# Reading a nanobody's interface with RsfS, substitution by substitution

The surface this nanobody covers on the ribosomal silencing factor RsfS, from Clostridia, combines the face of a beta sheet with a helical stretch near the C-terminus. Aromatic and aliphatic side chains lie there among charged ones. All structures and binding outcomes described here come from computational prediction, and none has been measured.

Target sequence: MIFEPRALVKVAVNAAEGKKATDITVLDIRKLSIIADYFVICSGRSSVHVQAVAREIMEAVEKETALQPRREGMREGRWVLLDYGDVVVHVFQEPERQFYNLERLWGDAPVVGMPVNL

Starting nanobody: QVQLQESGGGLVQAGGSLRLSCTTSGFTIKFYVLSWFRQAPGEEREFVGEINGLNGATRYADSVKGRFTISRDNAKNTFYLQMNSLKTEDTAVYYCARPPRWIPPTGLEDYGPWGQGTQVTVSS

Here is the predicted structure of the unmutated complex.
């Protein structure tokens, strides 16, 4: 199945918003790395909320695309990674997000405003 | 190849201080979170603390908060563990390690490569 990365970002963002994730940020990393085209970064209030946001994103993406991600961190619920290849989703508890600060570690990646113009 | 090497361990009396170094090669520490672990005999490695190489932010295990300080020197590709007010329970082999840059480290298996460790012995 061929699915455009920007459309996948929109599905993930809408699911995160629907589950009340906060501070949803999209980074365009296409010019910085071959790892992915976009990072989607958002926050949950607790481990249970982070897990719920991640599950909602996975369900929405599967419904639209039939894709399954590589998953990391789901058990702990402090930083969950959902790797769809061209789009990587990060769902953090806020202390973890502030410490790792992926937005800064990836240098000058453009921040895409919300809603994303896809 | 990525390498990390600990140094600076030794014997010290309780209440004393010691500074460990982790010298690295094969990567630029500025772009990583860099971690210290320790392992007492018969125990599993336990987290001590870590530093974000870019902005210098640190966090620590509760057992060492206020006594240990992690710092880095990006120009020397080296980061440090300053240990103050040492206690006998701080006796362990100390290791430096790094997680992957963009993947959550959820267990010890996510860290590496590891250094060989440096022994710290705190006598009463």
């Amino acid at each position: 199945m061929i699915f455009e990365p920007r459309a996948l970002v929109k599905v993930a963002v809408n699911a995160a918003e629907g589950k009340k994730a906060t501070d949803i940020t999209v980074l365009d990393i296409r010019k910085l790395s071959i790892i992915a085209d976009y990072f989607v970064i958002c926050s949950g209030r607790s481990s249970v909320h982070v897990q719920a946001v991640a599950r909602e994103i996975m369900e929405a993406v599967e419904k639209e695309t039939a894709l399954q991600p590589r998953r990391e961190g789901m058990r702990e619920g402090r930083w969950v990674l959902l790797d769809y290849g061209d789009v990587v989703v990060h769902v953090f508890q806020e202390p973890e997000r502030q410490f790792y600060n992926l937005e800064r570690l990836w240098g000058d990646a453009p921040v895409v405003g919300m809603p994303v113009n896809l | 190849q990525v390498q990390l090497q600990e140094s600076g361990g030794g014997l010290v009396q309780a209440g004393g201080s010691l500074r460990l170094s982790c010298t690295t090669s094969g990567f630029t520490i500025k772009f990583y979170v860099l971690s210290w672990f320790r392992q007492a005999p018969g125990e599993e490695r336990e987290f001590v603390g870590e530093i974000n190489g870019l902005n210098g932010a640190t966090r620590y295990a509760d057992s060492v908060k206020g006594r240990f300080t992690i710092s880095r020197d990006n120009a020397k590709n080296t980061f440090y563990l300053q240990m103050n007010s040492l206690k006998t329970e701080d006796t362990a082999v100390y290791y430096c390690a790094r997680p992957p840059r963009w993947i959550p480290p959820t267990g010890l298996e996510d860290y590496g490569p590891w250094g060989q460790g440096t022994q710290v012995t705190v006598s009463s």

Residues are numbered sequentially along each chain, without an antibody numbering scheme. At the start, the binder's CDR1 and CDR2 loops meet the helical stretch around target Phe99 and Tyr100, while CDR3 reaches across the sheet to target Phe39, Trp79 and Leu81. Each design is made from the best design so far and compared with it.

## P100R/W102G

Would P100R/W102G outcompete the starting nanobody for RsfS? No, it is predicted to lose. In CDR3, Pro100 has no steady target contact, but Trp102 rests against target Ile35, Phe39 and Trp106. Glycine would leave that hydrophobic patch uncovered, a plausible cost, although the variant cannot be placed reliably and either substitution could be responsible.

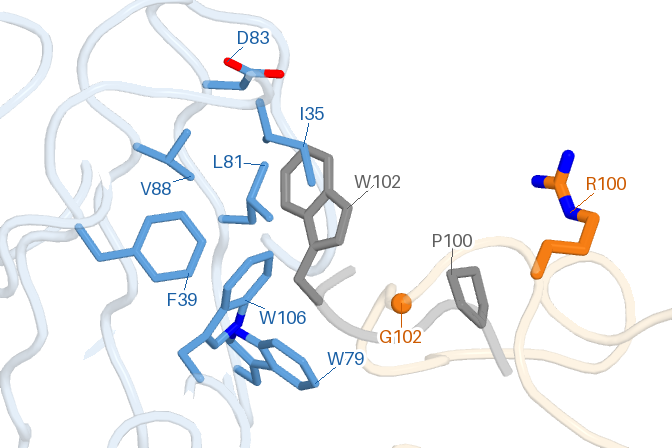
W102G and P100R are laid onto the earlier pose, with old side chains gray, new ones orange and target residues, including Ile35, Phe39 and Trp106, blue. In every panel, a dashed line is a polar contact in that particular model; a bond that most other predictions lack is treated as absent in the text.

## R59Y/I103M

Does R59Y/I103M show enhanced affinity over the starting nanobody? No, its predicted affinity is diminished. Arg59 in CDR2 forms a salt bridge with target Glu96, lies against Phe99 and hydrogen-bonds to Tyr100, while Ile103 in CDR3 only grazes the sheet. The variant has no dependable pose, so its new contacts are unknown.

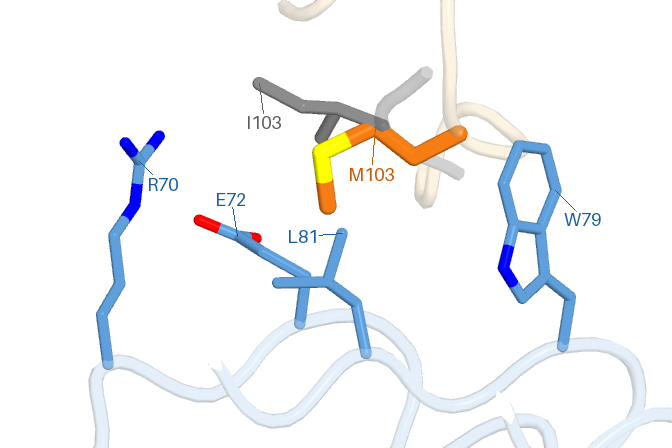
I103M is laid onto the earlier pose near target Arg70, Glu72, Trp79 and Leu81.

## N55T

What is the verdict on N55T? It is predicted to be strongly beneficial, and this becomes the best design so far. Asn55 in CDR2 brushes target Asn101, and threonine brushes both Asn101 and Arg104. So small a change in contacts does not explain so large a gain. Perhaps the beta-branched side chain steadies the loop.

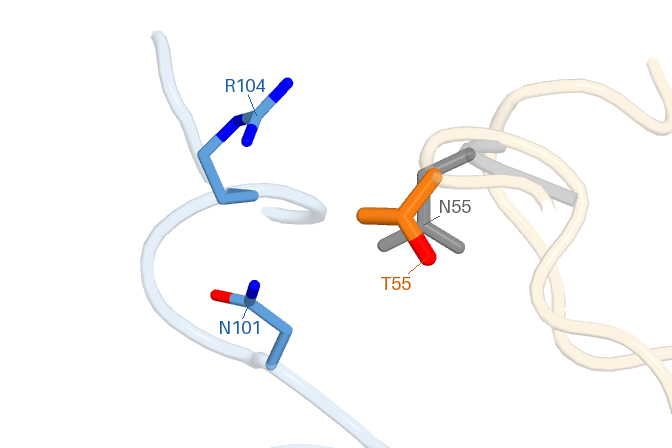
N55T is shown beside target Asn101 and Arg104.

## L54N/T106V

Does L54N/T106V bind less or more avidly than the best design so far? More avidly, by prediction, and both substitutions are carried forward. Leu54 in CDR2 leans on target Arg104 and Leu105, whereas asparagine lies against Arg104 and hydrogen-bonds to its backbone and side chain. Binder Thr55 also settles onto target Asn101 and Arg104. In CDR3, Val106 gives up threonine's faint contact with target Glu72 and Gly73. The closer CDR2 fit may explain the gain, but neither substitution is tested alone.

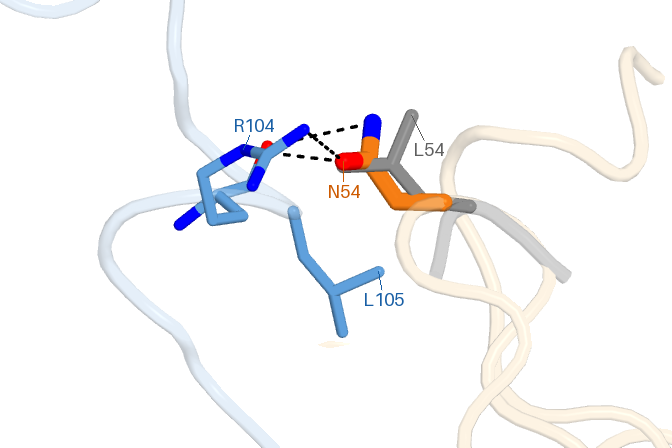
L54N is shown with target Arg104 and Leu105.

## R59V/P104I

Would R59V/P104I outcompete the best design so far? No, it is expected to lose by a wide margin. Valine cannot reproduce the polar bonds from binder Arg59 to target Glu96 and Tyr100. Isoleucine replaces a CDR3 proline that fits against target Glu72, Trp79 and Leu81. No trustworthy pose emerges, and the cost cannot be divided between the substitutions.

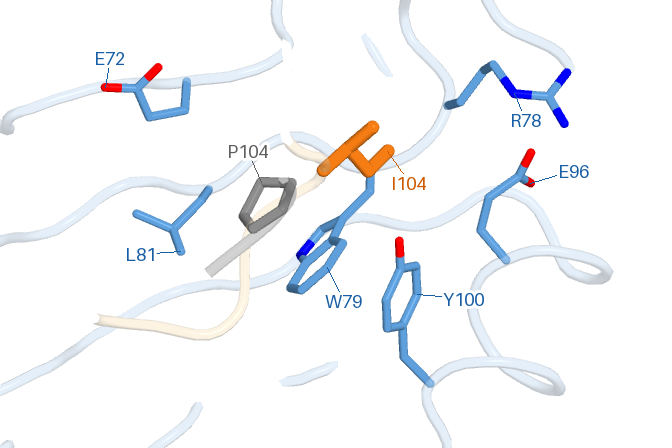
P104I is shown among target residues including Glu72, Trp79 and Leu81.

## P104M

Does P104M enhance affinity over the best design so far? No, computed affinity is greatly diminished. Changing binder Pro104 alone is enough to leave the complex without a reliable pose. Its compact ring probably both shapes CDR3 and fits against target Trp79 and Leu81 in a way that flexible methionine cannot.

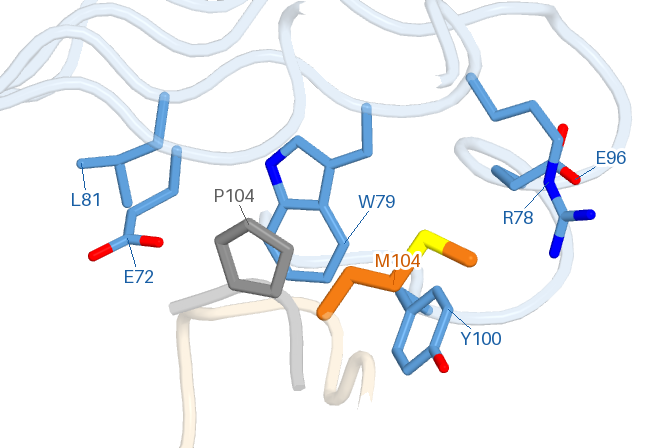
P104M is shown near target Glu72, Trp79 and Leu81.

## N54S/D110Y

How does N54S/D110Y fare? It is predicted to be beneficial, and both substitutions are kept. Binder Ser54 retains the hydrogen bond to the backbone of target Arg104, gives up the one to its side chain and touches Leu105. In CDR3, Asp110 has no steady partner, whereas tyrosine lies against target Glu72 and hydrogen-bonds to it. Binder Pro105 also regains contact with target Trp79. A long, neutral donor plausibly suits Glu72 better than another acid, though the credit belongs to the pair.

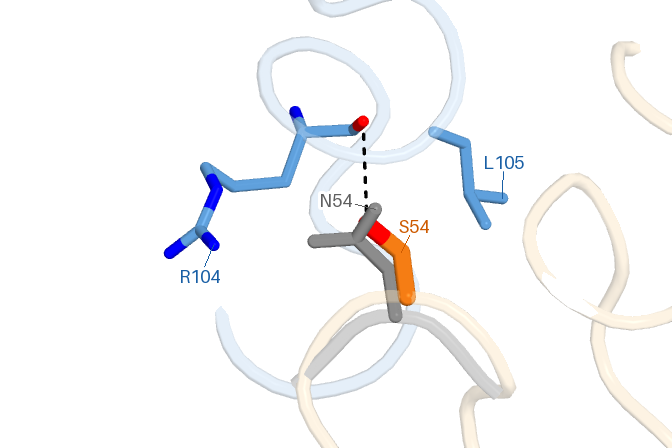
N54S is shown beside target Arg104 and Leu105.

## A57G/W102I

Does A57G/W102I bind less or more avidly than the best design so far? Far less avidly, the prediction says. Binder Trp102 now spans target Ile35, Phe39, Leu81, Asp83, Val88 and Trp106, but isoleucine reaches only Ile35, Phe39 and Trp106. The backbone of binder Arg101 loses its hydrogen bond to target Trp106, although binder Ile103 gains contact with target Glu72. In CDR2, Gly57 skims target Phe99 as alanine does. An underfilled pocket is a likely cause, though glycine may also loosen CDR2.

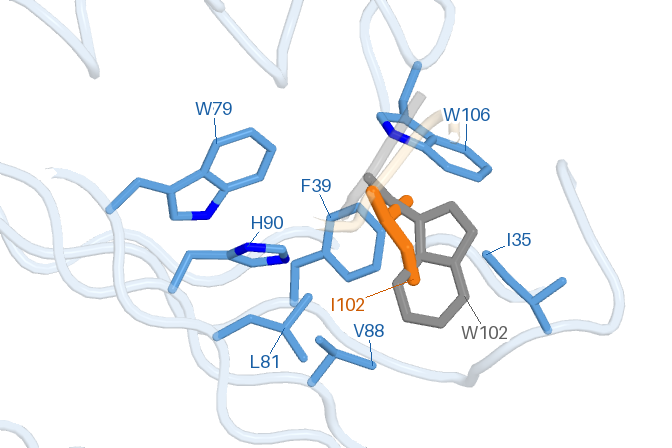
W102I is shown among target residues including Ile35, Phe39, Leu81, Val88 and Trp106.

## P104L/Y110R

Would P104L/Y110R win the target from the best design so far? No, it is predicted to lose. Binder Leu104 keeps proline's partners and adds a hydrogen bond from its backbone to target Glu72. Binder Arg110 replaces tyrosine's hydrogen bond with a salt bridge to Glu72, but approaches the like charge of target Arg70. Meanwhile, binder Trp102 loses target Leu81 and Trp106, and binder Pro105 loses target Trp79. The new polar bonds seem not to repay the repulsion and disturbed packing.

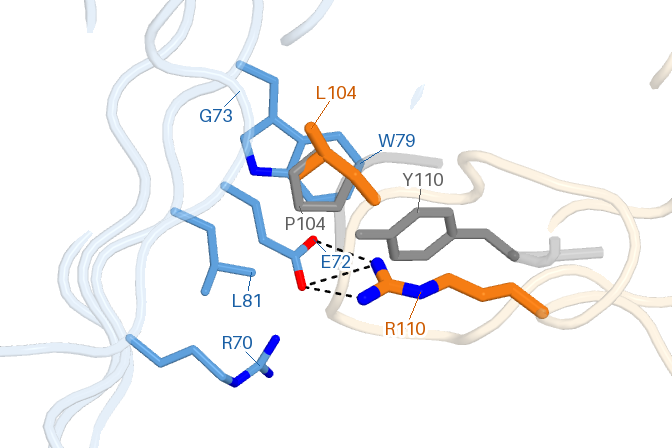
P104L and Y110R are shown with target Arg70, Glu72, Gly73, Trp79 and Leu81.

## S54D/I103T

Is affinity enhanced by S54D/I103T? No, it is predicted to fall far below that of the best design so far. Binder Asp54 trades serine's bond to the backbone of target Arg104 for a salt bridge with its side chain, and binder Thr103 closes onto target Leu81. However, binder Thr55 no longer sits snugly on target Asn101 and Arg104, and binder Arg101 loses its backbone bond to target Trp106. Either substitution might be displacing its neighbors.

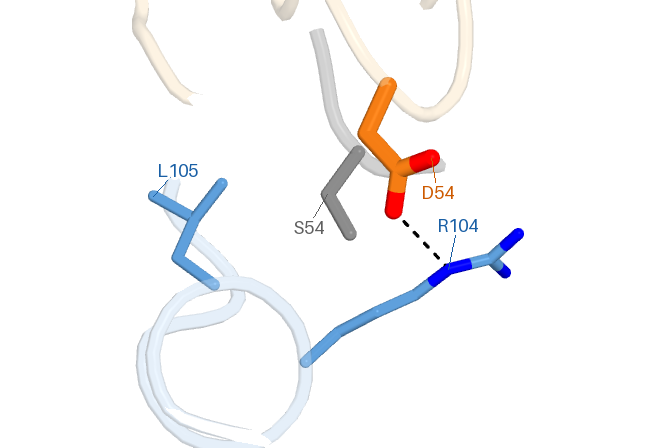
S54D is shown next to target Arg104 and Leu105.

## V33T/T58D

What is the verdict on V33T/T58D? It is modelled as detrimental. Thr33 in CDR1 meets target Phe99 and Tyr100 just as valine does, and position 58 in CDR2 only grazes Phe99 before and after. The contacts do not explain the loss, though burying a hydroxyl against aromatic rings could carry a cost.

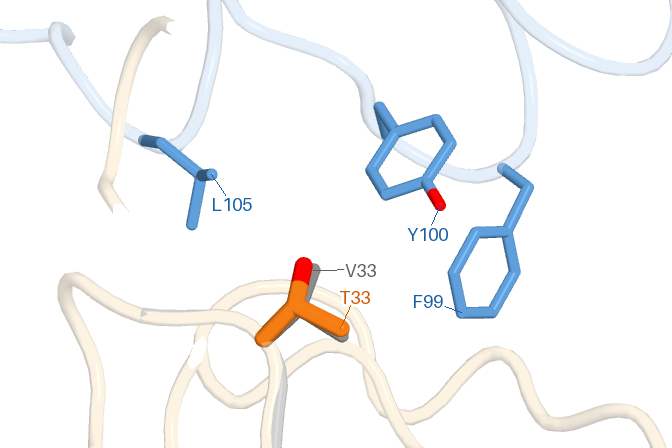
V33T is shown with target Phe99, Tyr100 and Leu105.

## E50Y/I103R

Does E50Y/I103R hold RsfS less or more avidly than the best design so far? Much less avidly, as computed. Tyr50 in CDR2 keeps glutamate's contact with target Phe99, and binder Arg103 turns a light touch on the sheet into a salt bridge with target Glu72. Elsewhere, binder Arg59 shifts its hydrogen bond from target Tyr100 to the backbone of Pro95, while binder Ser54 and Trp102 lose target Leu105 and Asp83, respectively. The larger side chains may push the interface out of register.

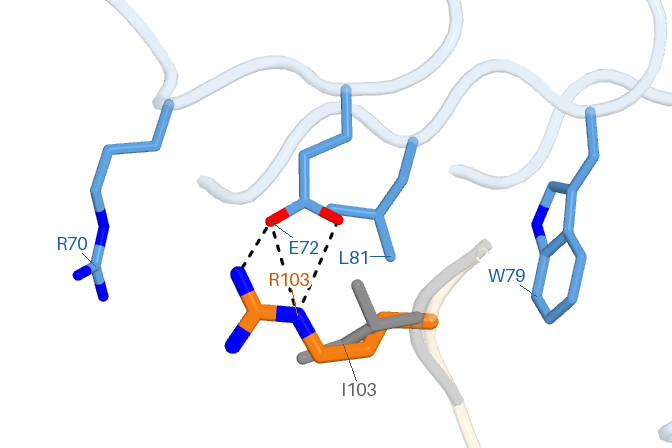
I103R is shown near target Arg70, Glu72, Trp79 and Leu81.

## S54T

Would S54T outcompete the best design so far? Plausibly not, since they are predicted to be evenly matched, and serine stays. Binder Thr54 rests on target Arg104 and Leu105 without serine's hydrogen bond to the Arg104 backbone. That bond appears replaceable, perhaps by the packing of an extra methyl group.

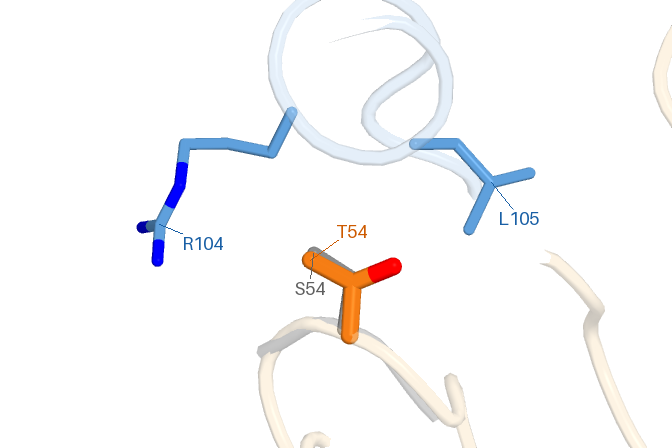
S54T is shown beside target Arg104 and Leu105.

## P100R

Does P100R show enhanced affinity over the best design so far? No, modelled affinity is diminished. Neither proline nor arginine at this CDR3 position touches the target steadily, yet neighboring Arg101 loses its hydrogen bonds to target Leu105 and Trp106. Proline probably works indirectly, holding the loop in a shape that lets its neighbor engage.

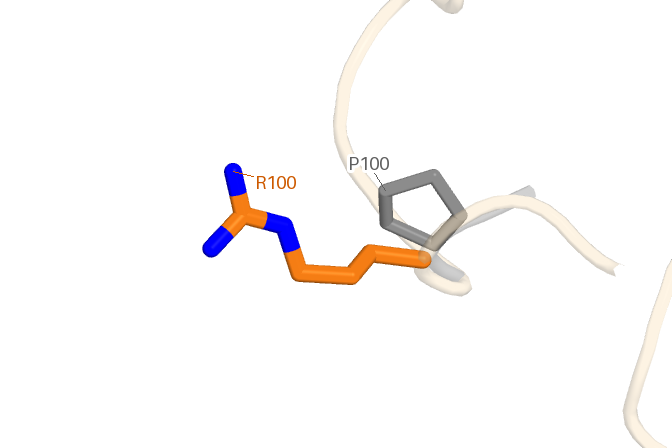
P100R is shown with no target residue close enough to be drawn.

## V33Q/I51A

How does V33Q/I51A fare? The predicted effect is detrimental. Binder Gln33 stays against target Tyr100 and hydrogen-bonds to its backbone, but gives up valine's contact with Phe99. Position 51 in CDR2 skims Phe99 either way. Binder Ser54 also loses its bond to target Arg104, and binder Arg59 its salt bridge to target Glu96. A small nonpolar residue may suit position 33 better, though shrinking Ile51 could also unsettle CDR2.

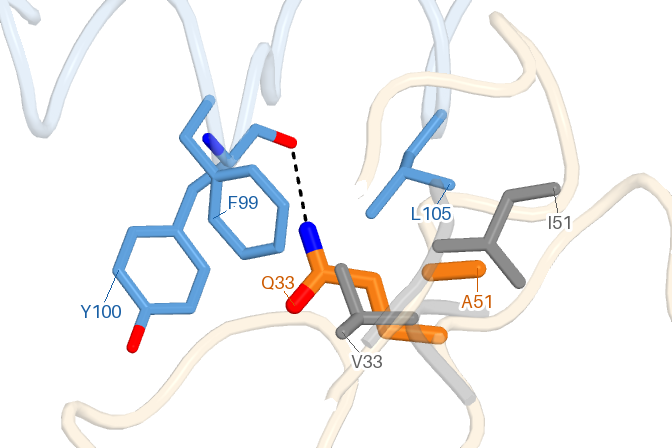
V33Q and I51A are shown with target Phe99, Tyr100 and Leu105.

## R59E/R101N

Does R59E/R101N bind less or more avidly than the best design so far? About equally avidly, by prediction, and it is not carried forward. Binder Glu59 stays on target Phe99 without arginine's bonds to Glu96 and Tyr100. Binder Asn101 drops the bond to the backbone of target Leu105, but still lies against Trp106 and bonds to it through its own backbone. Binder Trp102 and Tyr110 lose packing with target Asp83 and Glu72, respectively. The arginines' side-chain bonds look dispensable, unless the substitutions offset each other.

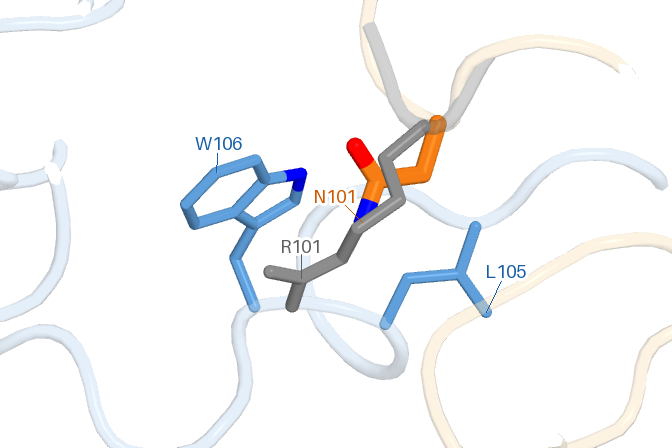
R101N is shown beside target Leu105 and Trp106.

## E50V/T55L

Would E50V/T55L outcompete the best design so far? No, it is expected to lose heavily. Both CDR2 positions keep their partners, with Val50 on target Phe99 and Leu55 on target Asn101 and Arg104. However, binder Val33 parts from Phe99, and binder Ser54 loses its hold on target Arg104 and Leu105. Binder Arg59 gains a bond to the backbone of target Pro95, as in E50Y/I103R, hinting that replacing Glu50 shifts this region.

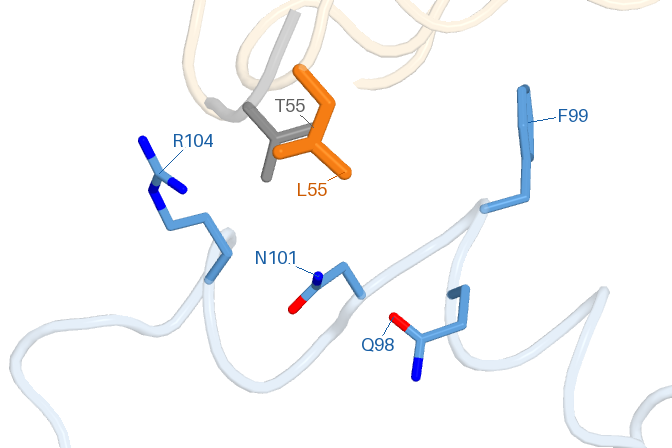
T55L is shown with target Gln98, Phe99, Asn101 and Arg104.

## A57V

Does A57V enhance affinity over the best design so far? No, predicted affinity is comparable, and alanine stays. Valine at this CDR2 position presses on target Phe99, which alanine only brushes. That ring already has several binder partners, so further cover may add little.

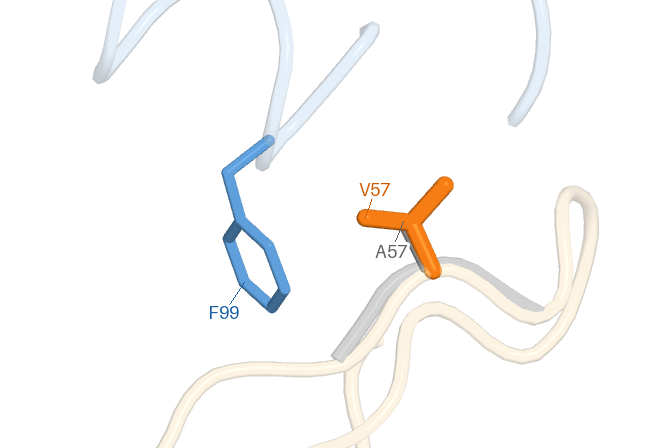
A57V is shown next to target Phe99.

## The design with L54S/N55T/T106V/D110Y

The best design overall carries L54S/N55T/T106V/D110Y. It is predicted to bind far better than the starting nanobody, with a confidently modelled interface.

Final nanobody: QVQLQESGGGLVQAGGSLRLSCTTSGFTIKFYVLSWFRQAPGEEREFVGEINGSTGATRYADSVKGRFTISRDNAKNTFYLQMNSLKTEDTAVYYCARPPRWIPPVGLEYYGPWGQGTQVTVSS

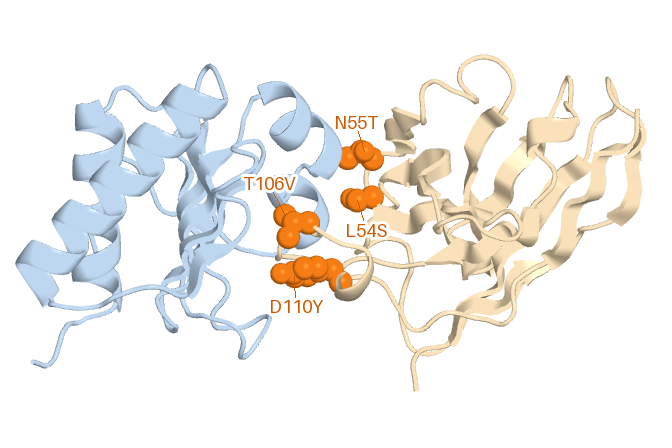
The whole final complex is shown with the target pale blue, the binder pale orange and the side chains that differ from the start as orange spheres.

## What RsfS wants from a binder

Over the sheet, the predictions favor a large aromatic residue in a firmly shaped CDR3. Binder Trp102 fills the pocket around target Ile35, Phe39 and Trp106, binder Pro104 and Pro105 cover target Trp79, and binder Pro100 appears to support the loop. Binder Tyr110, which arrives as part of a pair, offers target Glu72 a neutral hydrogen-bond donor.

Along the helical stretch, they favor compact side chains: threonine at binder position 55, the clearest single gain, and serine or threonine at 54, both beside target Arg104. Binder Val33 and Glu50 seem worth keeping against target Phe99, though that evidence comes from paired substitutions. Position 57 accepts alanine or valine, and the arginines at 59 and 101 can give way together to glutamate and asparagine.

The predictions argue against replacing binder Pro100 or Pro104 and, less directly, against shrinking Trp102. They also disfavor designs that gain a salt bridge while neighboring residues lose their fit.